Reading the interface of a minibinder against a ChrR-like cupin domain

The binder covers a mostly helical surface near the C-terminus of its target, a ChrR-like cupin domain-containing protein from Sphingomonadales. Nonpolar side chains lie next to acidic ones on this surface, and a polar loop from earlier in the chain forms one edge.

Target sequence: MKTAEPVPFQEEENAMSSNAIKVIRKADGDWLDLTGKVPGAEGVSIRMHDVDQDTGRVVMSVRFEPDAKMPRHSHHCTALAYTLSGRWAYDDGSYSEGDLVLESVGNNHLPWSDIGTEMLLVFESPNGQYLDNQLEDGTCFHLGMPFFSAVAEMSASEWETAEVLGLVEMIPEMRAA

Starting binder, 63 residues: MFEVYAPLFRRQFEREGVSAEDAADLVRRTIEELKSSDAASQEAFLANPDRYAREAARRYLRA

Predicted complex (target, then binder):
Amino acid sequence: MKTAEPVPFQEEENAMSSNAIKVIRKADGDWLDLTGKVPGAEGVSIRMHDVDQDTGRVVMSVRFEPDAKMPRHSHHCTALAYTLSGRWAYDDGSYSEGDLVLESVGNNHLPWSDIGTEMLLVFESPNGQYLDNQLEDGTCFHLGMPFFSAVAEMSASEWETAEVLGLVEMIPEMRAA
Amino acid sequence: MFEVYAPLFRRQFEREGVSAEDAADLVRRTIEELKSSDAASQEAFLANPDRYAREAARRYLRA
Repeated sequence: MKTAEPVPFQEEENAMSSNAIKVIRKADGDWLDLTGKVPGAEGVSIRMHDVDQDTGRVVMSVRFEPDAKMPRHSHHCTALAYTLSGRWAYDDGSYSEGDLVLESVGNNHLPWSDIGTEMLLVFESPNGQYLDNQLEDGTCFHLGMPFFSAVAEMSASEWETAEVLGLVEMIPEMRAA
Repeated sequence: MFEVYAPLFRRQFEREGVSAEDAADLVRRTIEELKSSDAASQEAFLANPDRYAREAARRYLRA
């Protein structure tokens, strides 16, 4: 690779702002098993990539084992879900490798997968609210910025001993978005 | 409750230049300070834990 003649884009008036590039390598980060940590989750793991607390952007990978369970949830955030492998479904649609799902605030659904799946998720929320969840017994809780920000900094070994319920906000009912 | 944030504090302290040995002690002190602070301070922390940790590290390094 050769470079063209170096041409400054600006002549000394460059702002002090940072335009940092963050690279997350494929091997970076640990898969964190939500089974027994997040109420109602079985066979679901996440790998945190980035949490930008100022913008509310959360980037992670999610893995469902075959027949994994997650609670029904409502979004207080927008979501982008890109399917990396396998397949998964909501009540009224199914998605497979290469599909991109864009979700609006207010979406309520129960995700499931028969053969398992791995997907890249991007959430954006300006107020730190993300997912209200409802268990079959009616118990409701929220996964919000406190959850994602703490978990993003954990290794698998720290996760195994973490008292994660302190990061889950119990709420009296599912809230309208 | 705030103990689950120890990895966040450690990573932010190290990113700001606090040595690994000093970071362990600073994490403990910061969590105790946070636990004893008023509700408004705790809510400010939960809104942006990274900023709280960076400010704590910078205060330590200035001392």

All structures and binding outcomes here are computed, and none has been checked by experiment.

In the starting model, the binder's first helix runs across the target. V4 and Y5 lie against a nonpolar patch made of target P146, A150 and L167. P7 and L8 pack around target E153, while R10, R11 and R15 face the acidic pair E153 and E158. From the binder's third helix, L46 touches target P146, and N48, P49 and D50 meet target Q53 and D54 in the loop. Each variant is made from the baseline, the best design up to that point, and compared with it.

The first variant is R11E/D50E, and computed binding goes down sharply. In the baseline, binder R11 lies against target E153, and binder D50 hydrogen-bonds to target Q53. The variant has no reliable docked model. Reversing the charge beside an acidic patch probably causes repulsion, although the longer side chain at position 50 may also contribute.

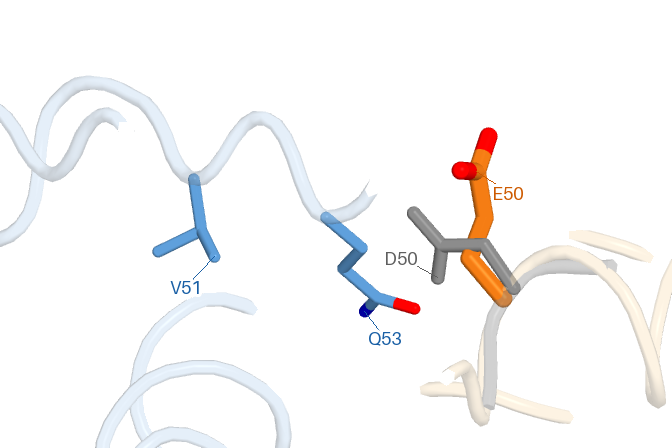
D50E overlaid on the earlier design's pose near target V51 and Q53, with the old side chain gray, the new one orange and target residues blue, as in all close-ups. These views use one predicted model apiece and draw its polar contacts as dashes; only those that persist from model to model count as bonds in the text.

R59A is predicted to be helpful. Neither arginine nor alanine at this site in the binder's fourth helix makes a lasting contact with the target, though binder P49 now packs against target S149. Alanine suits helices and might steady this one, but the contacts do not establish a cause. R59A enters the baseline.

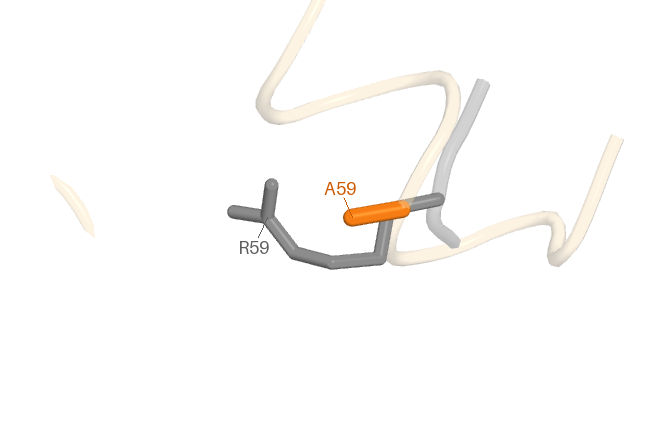
R59A, with no target residue near enough to be drawn.

For P7Y/R15F, the predicted effect is strongly negative. Binder P7 had fitted against target E153, M154 and E158, and binder R15 had formed a salt bridge with E153. With both replaced by aromatic residues, the binder finds no dependable placement. Crowding at position 7 is plausible, but the two mutations cannot be judged separately here.

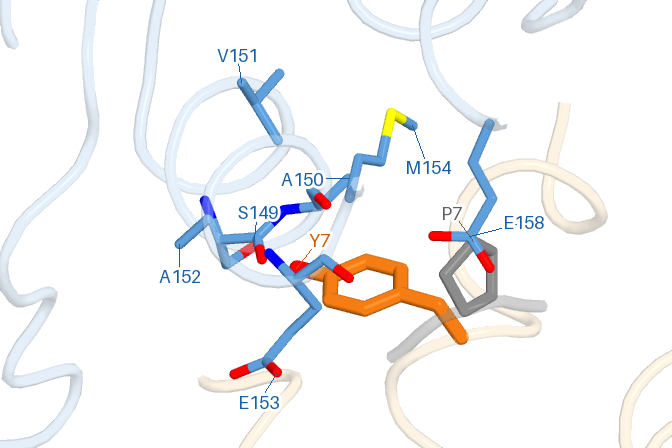
P7Y overlaid on the earlier design's pose, among target residues including A150, E153, M154 and E158.

R15K is predicted to be harmless, leaving binding about where it was. The lysine does not keep the salt bridge to target E153, but binder R11 takes up that pairing and gives up target E158. The bridge from position 15 thus seems dispensable, at least when a neighbor can replace it. With nothing gained, the baseline keeps R15.

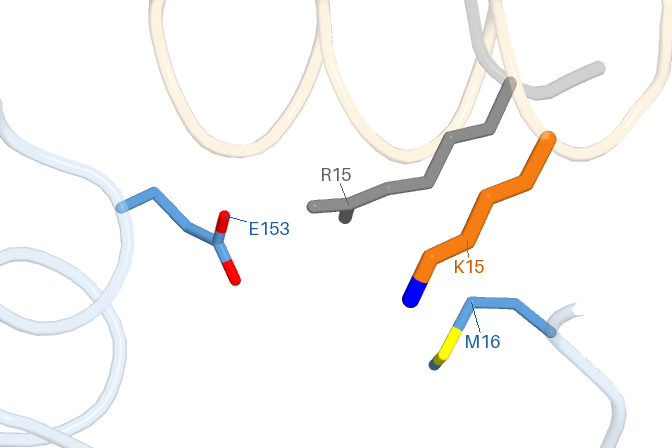
R15K with target M16 and E153.

With R11Q, computed binding falls steeply. In the current baseline, binder R11 packs against target E153, hydrogen-bonds to its backbone and forms a salt bridge with target E158. Glutamine can donate hydrogen bonds, but it is shorter and uncharged, and the variant cannot be docked with confidence. Polarity alone appears insufficient here.

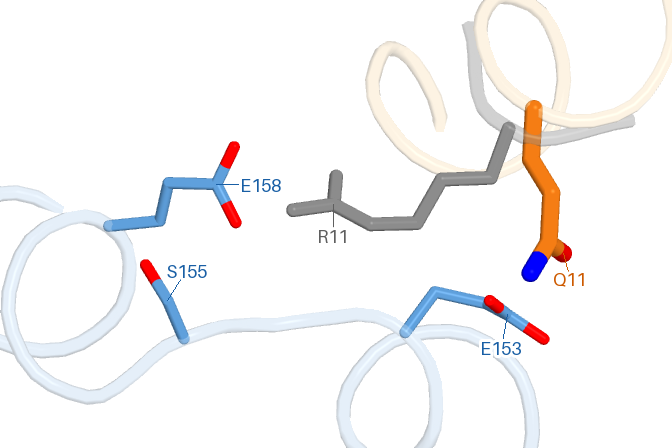
R11Q overlaid on the earlier design's pose beside target E153, S155 and E158.

L46Q is predicted to be very harmful. Binder L46 rests on the nonpolar ring of target P146, whereas the glutamine variant yields no trustworthy complex. A proline ring offers an amide side chain no hydrogen-bond partner, so covering it with a polar group is probably costly.

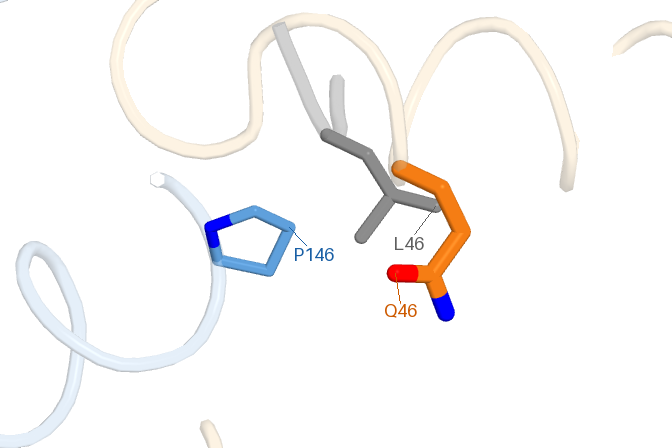
L46Q beside target P146.

The predicted effect of R11N is strongly negative. Asparagine is shorter still than glutamine, and again no convincing binding arrangement emerges. The result supports the inference that binder position 11 needs reach, positive charge or both to engage target E153 and E158.

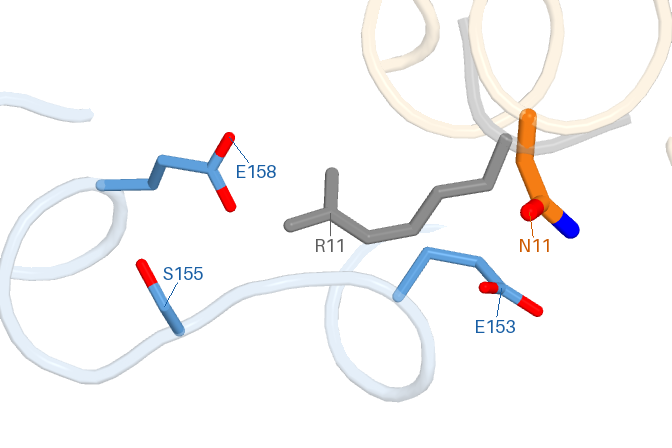
R11N overlaid on the earlier design's pose near target E153, S155 and E158.

L46I makes computed binding go down. Isoleucine still touches target P146, but binder P49 loses its contact with target S149. The two isomers are similarly nonpolar, so shape is the likely difference: isoleucine branches closer to the backbone and may shift the neighboring part of the binder. L46 stays.

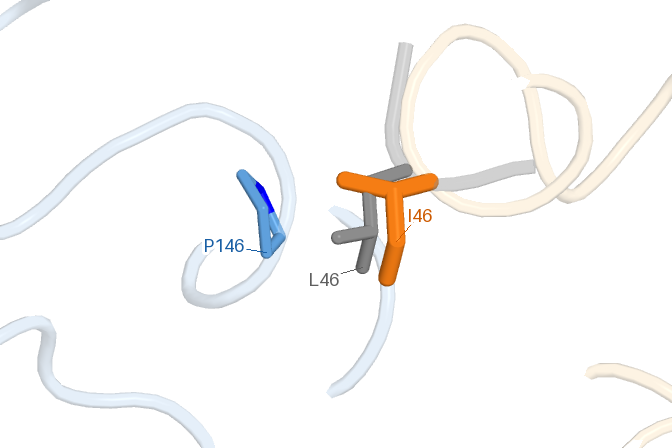
L46I beside target P146.

Y5L is predicted to do substantial harm. Binder Y5 spreads its ring over target P146, A150 and L167 and hydrogen-bonds to the backbone of P146. With leucine, the complex is no longer reliably modelled. This mutation removes both the ring and its hydroxyl, so by itself it cannot show which matters.

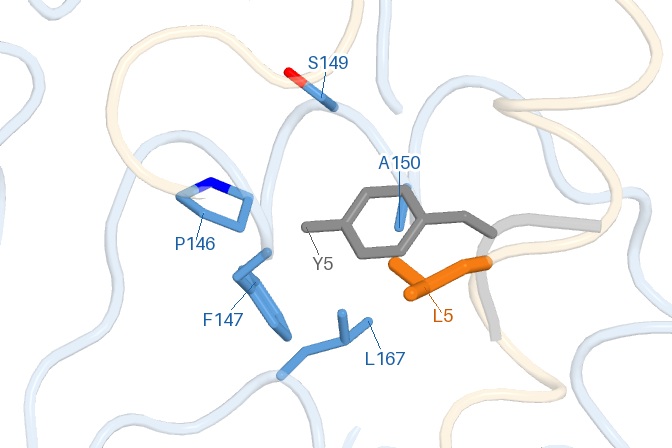
Y5L with target P146, F147, S149, A150 and L167.

With V4L, computed binding goes up. In the baseline, binder V4 packs only against target L167, while leucine also reaches target M154 and A162. The gain comes despite the loss of two salt bridges, from binder R11 to target E158 and from binder R15 to target E153. Wider nonpolar coverage apparently outweighs them, and L4 is carried forward.

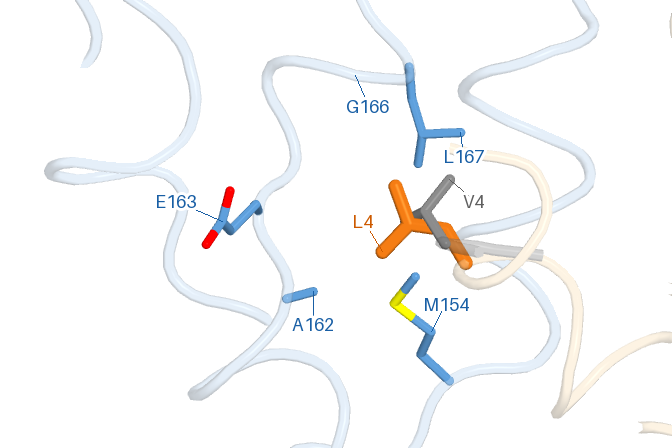
V4L among target M154, A162, E163, G166 and L167.

Y5F has a positive predicted effect. Phenylalanine keeps the packing against target P146, A150 and L167 and gives up only the hydrogen bond to the P146 backbone. Taken with Y5L, this suggests that the broad aromatic ring is what counts. The hydroxyl may cost more to remove from water than its bond repays. F5 joins the baseline.

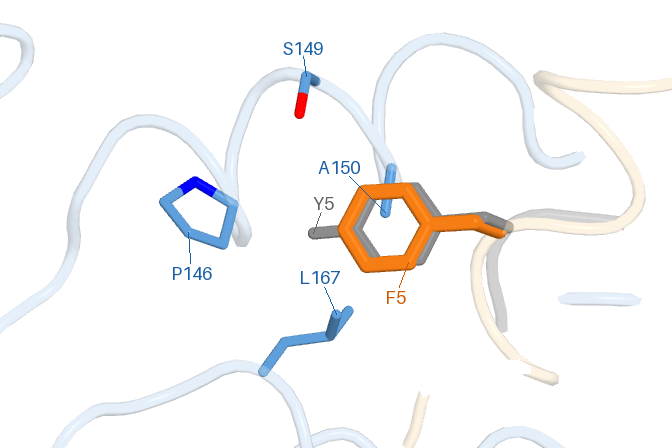
Y5F against target P146, S149, A150 and L167.

P49Q is predicted to be harmful. Proline, at the start of the binder's fourth helix, packs against target S149. Glutamine forms hydrogen bonds to target S149 and Q53, and its backbone also bonds to Q53. However, binder D50 loses its own backbone bond to Q53, and a salt bridge that binder R51 has by now formed with target D54 disappears. The new bonds seem to come at the expense of the neighbors' geometry.

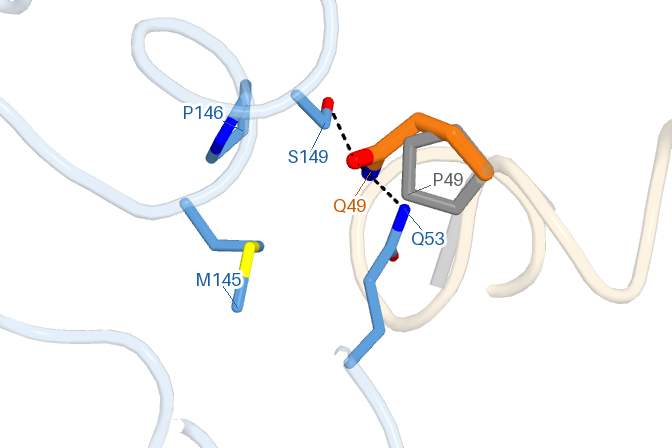
P49Q with target Q53, M145, P146 and S149.

P49L sends computed binding far down. Leucine packs against target Q53 and P146 and makes a backbone bond to Q53, but binder N48 and R51 both lose their links to target D54. Since a polar and a nonpolar replacement each disturb this edge, the rigid proline probably holds the segment in a useful shape.

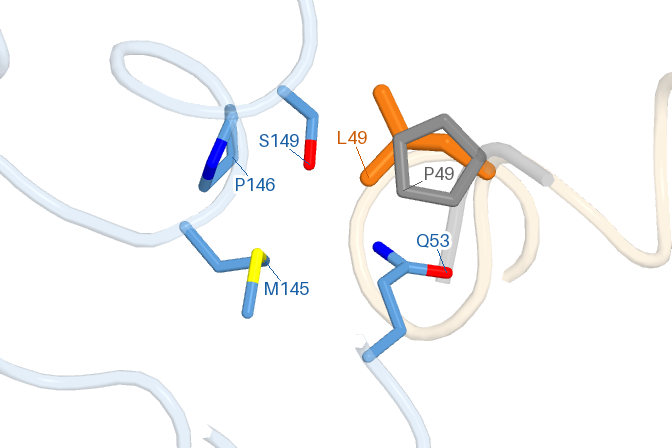
P49L with target Q53, M145, P146 and S149.

For D50L, the predicted effect is negative. Leucine preserves the backbone bond and the packing with target Q53, but cannot make aspartate's side-chain hydrogen bond. Binder N48 also loses its bond to target D54. This position seems better served by a side chain that can pair with the Q53 amide.

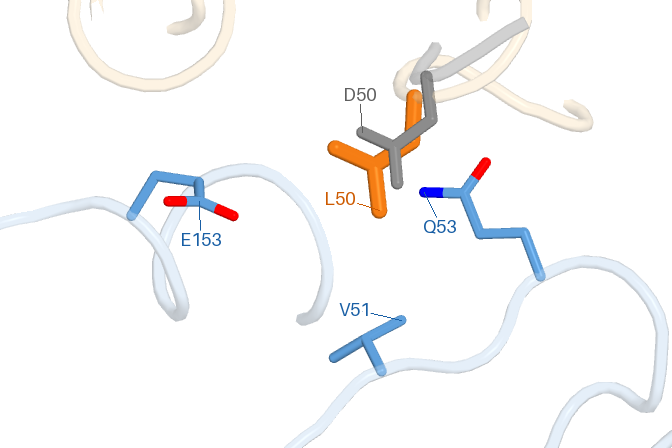
D50L near target V51, Q53 and E153.

P7G lowers computed binding greatly. Proline packs against target E153 and E158, whereas glycine only grazes E153, and binder L4 loses a contact with target G166. Removing the ring probably leaves a gap and also makes the binder's first helix more flexible.

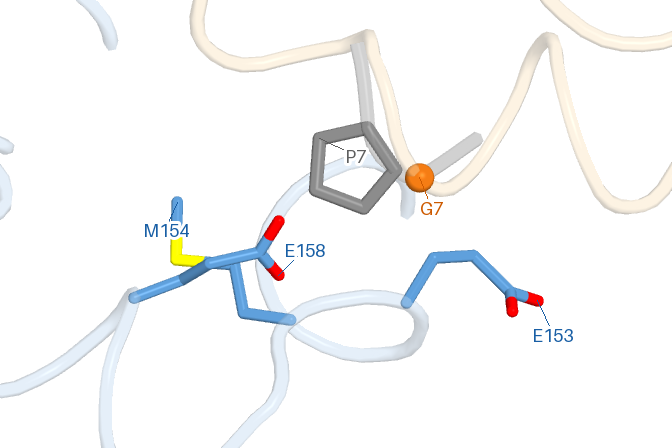
P7G beside target E153, M154 and E158.

R11Y is predicted to be severely harmful. Binder R11 at this stage both packs against target E153 and forms a salt bridge with it, and with tyrosine no credible pose is found. Tyrosine is large and can donate a hydrogen bond, yet it fares badly like glutamate, glutamine and asparagine. All lack positive charge, which is the simplest explanation.

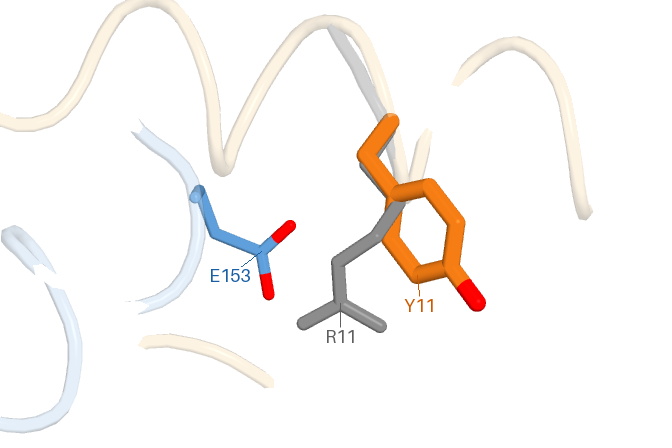
R11Y overlaid on the earlier design's pose beside target E153.

The predicted effect of L46R/D50F is strongly negative. The pair puts a charge where binder L46 covered target P146, and a bulky ring where binder D50 hydrogen-bonded to target Q53. The resulting placement is too uncertain to read contacts from. Both changes run against the earlier lessons at these sites, so either could be responsible.

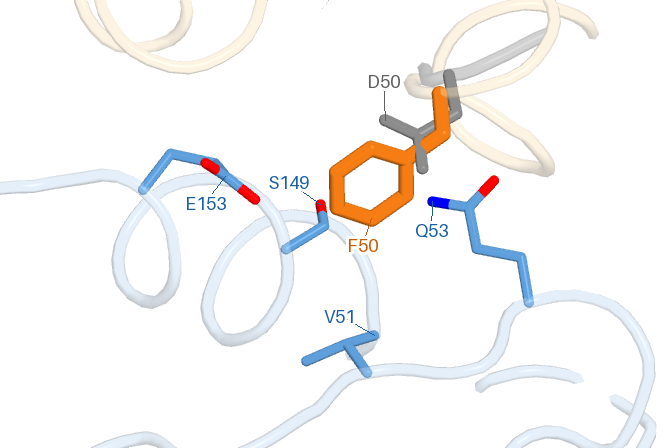
D50F with target V51, Q53, S149 and E153.

With L8Y/A47P, computed binding drops a long way. Binder Y8 packs against target S149 and E153 as leucine did, and binder position 47 still only brushes target M145. The visible losses are the links from binder N48 and R51 to target D54. A proline at the end of the third helix could distort the following loop, but the larger residue at position 8 cannot be ruled out.

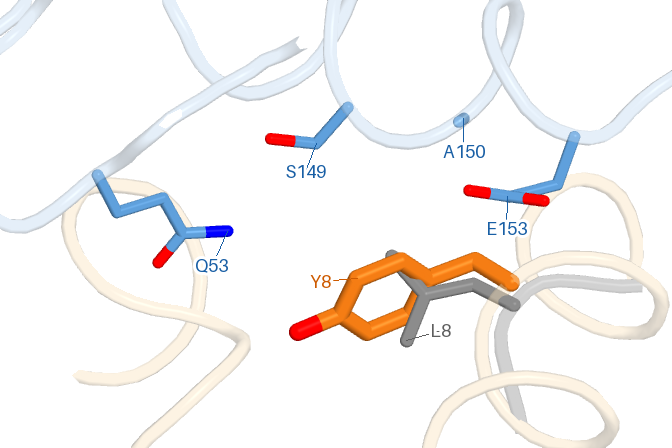
L8Y near target Q53, S149, A150 and E153.

S41T/D50S is predicted to be helpful. Binder position 41 makes no persistent target contact with either residue. S50 keeps both the backbone and side-chain hydrogen bonds to target Q53, although it no longer packs against that residue, and binder L4 loses its contact with target M154. Serine may help by retaining the bonds without a negative charge near target E153, but no variant separates its effect from that of T41. Both mutations are kept.

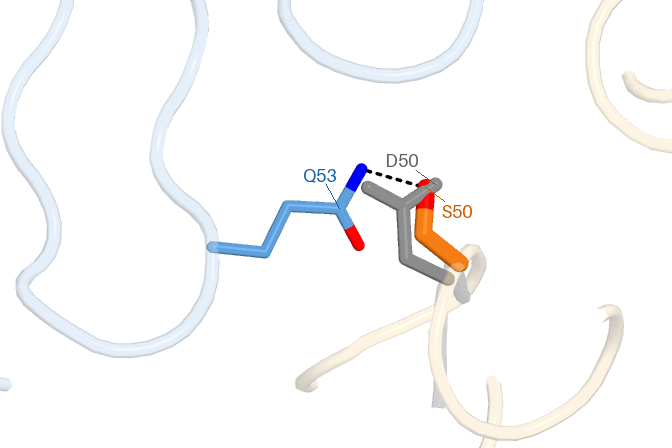
D50S beside target Q53.

The best design overall is therefore V4L/Y5F/S41T/D50S/R59A. Its predicted binding is far better than that of the starting binder, and its interface is modelled with confidence.

Final sequence: MFELFAPLFRRQFEREGVSAEDAADLVRRTIEELKSSDAATQEAFLANPSRYAREAARAYLRA

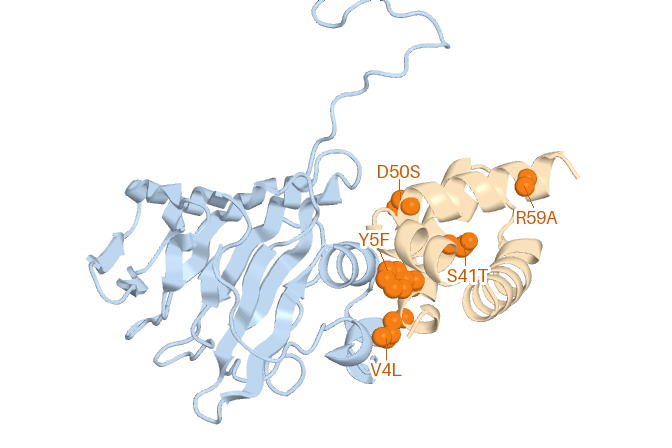
The final complex, with the target pale blue, the binder pale orange and side chains that differ from the start as orange spheres.

On the nonpolar part of this target, the predictions favor closely fitted hydrophobic side chains. Binder position 4 does best with leucine, reaching target A162, G166 and L167, and position 5 with phenylalanine over P146, A150 and L167. Position 46 favors leucine against P146, with even isoleucine a step down. Proline at binder position 7 packs against target E153, M154 and E158, with L8 alongside.

At the acidic patch, the predictions favor arginine at binder position 11, facing target E153. Binder R10 and R15 add salt bridges in the final model, although R10 is untested and position 15 tolerates lysine. At the target's Q53 and D54 loop, they favor proline at binder position 49 and a small hydrogen-bonding residue at 50, with N48 and R51 positioned to reach D54. The changes to avoid are loss of positive charge at 11, loss of the aromatic ring at 5, polar groups at 46, nonpolar bulk at 50, and replacement of the prolines at 7 and 49.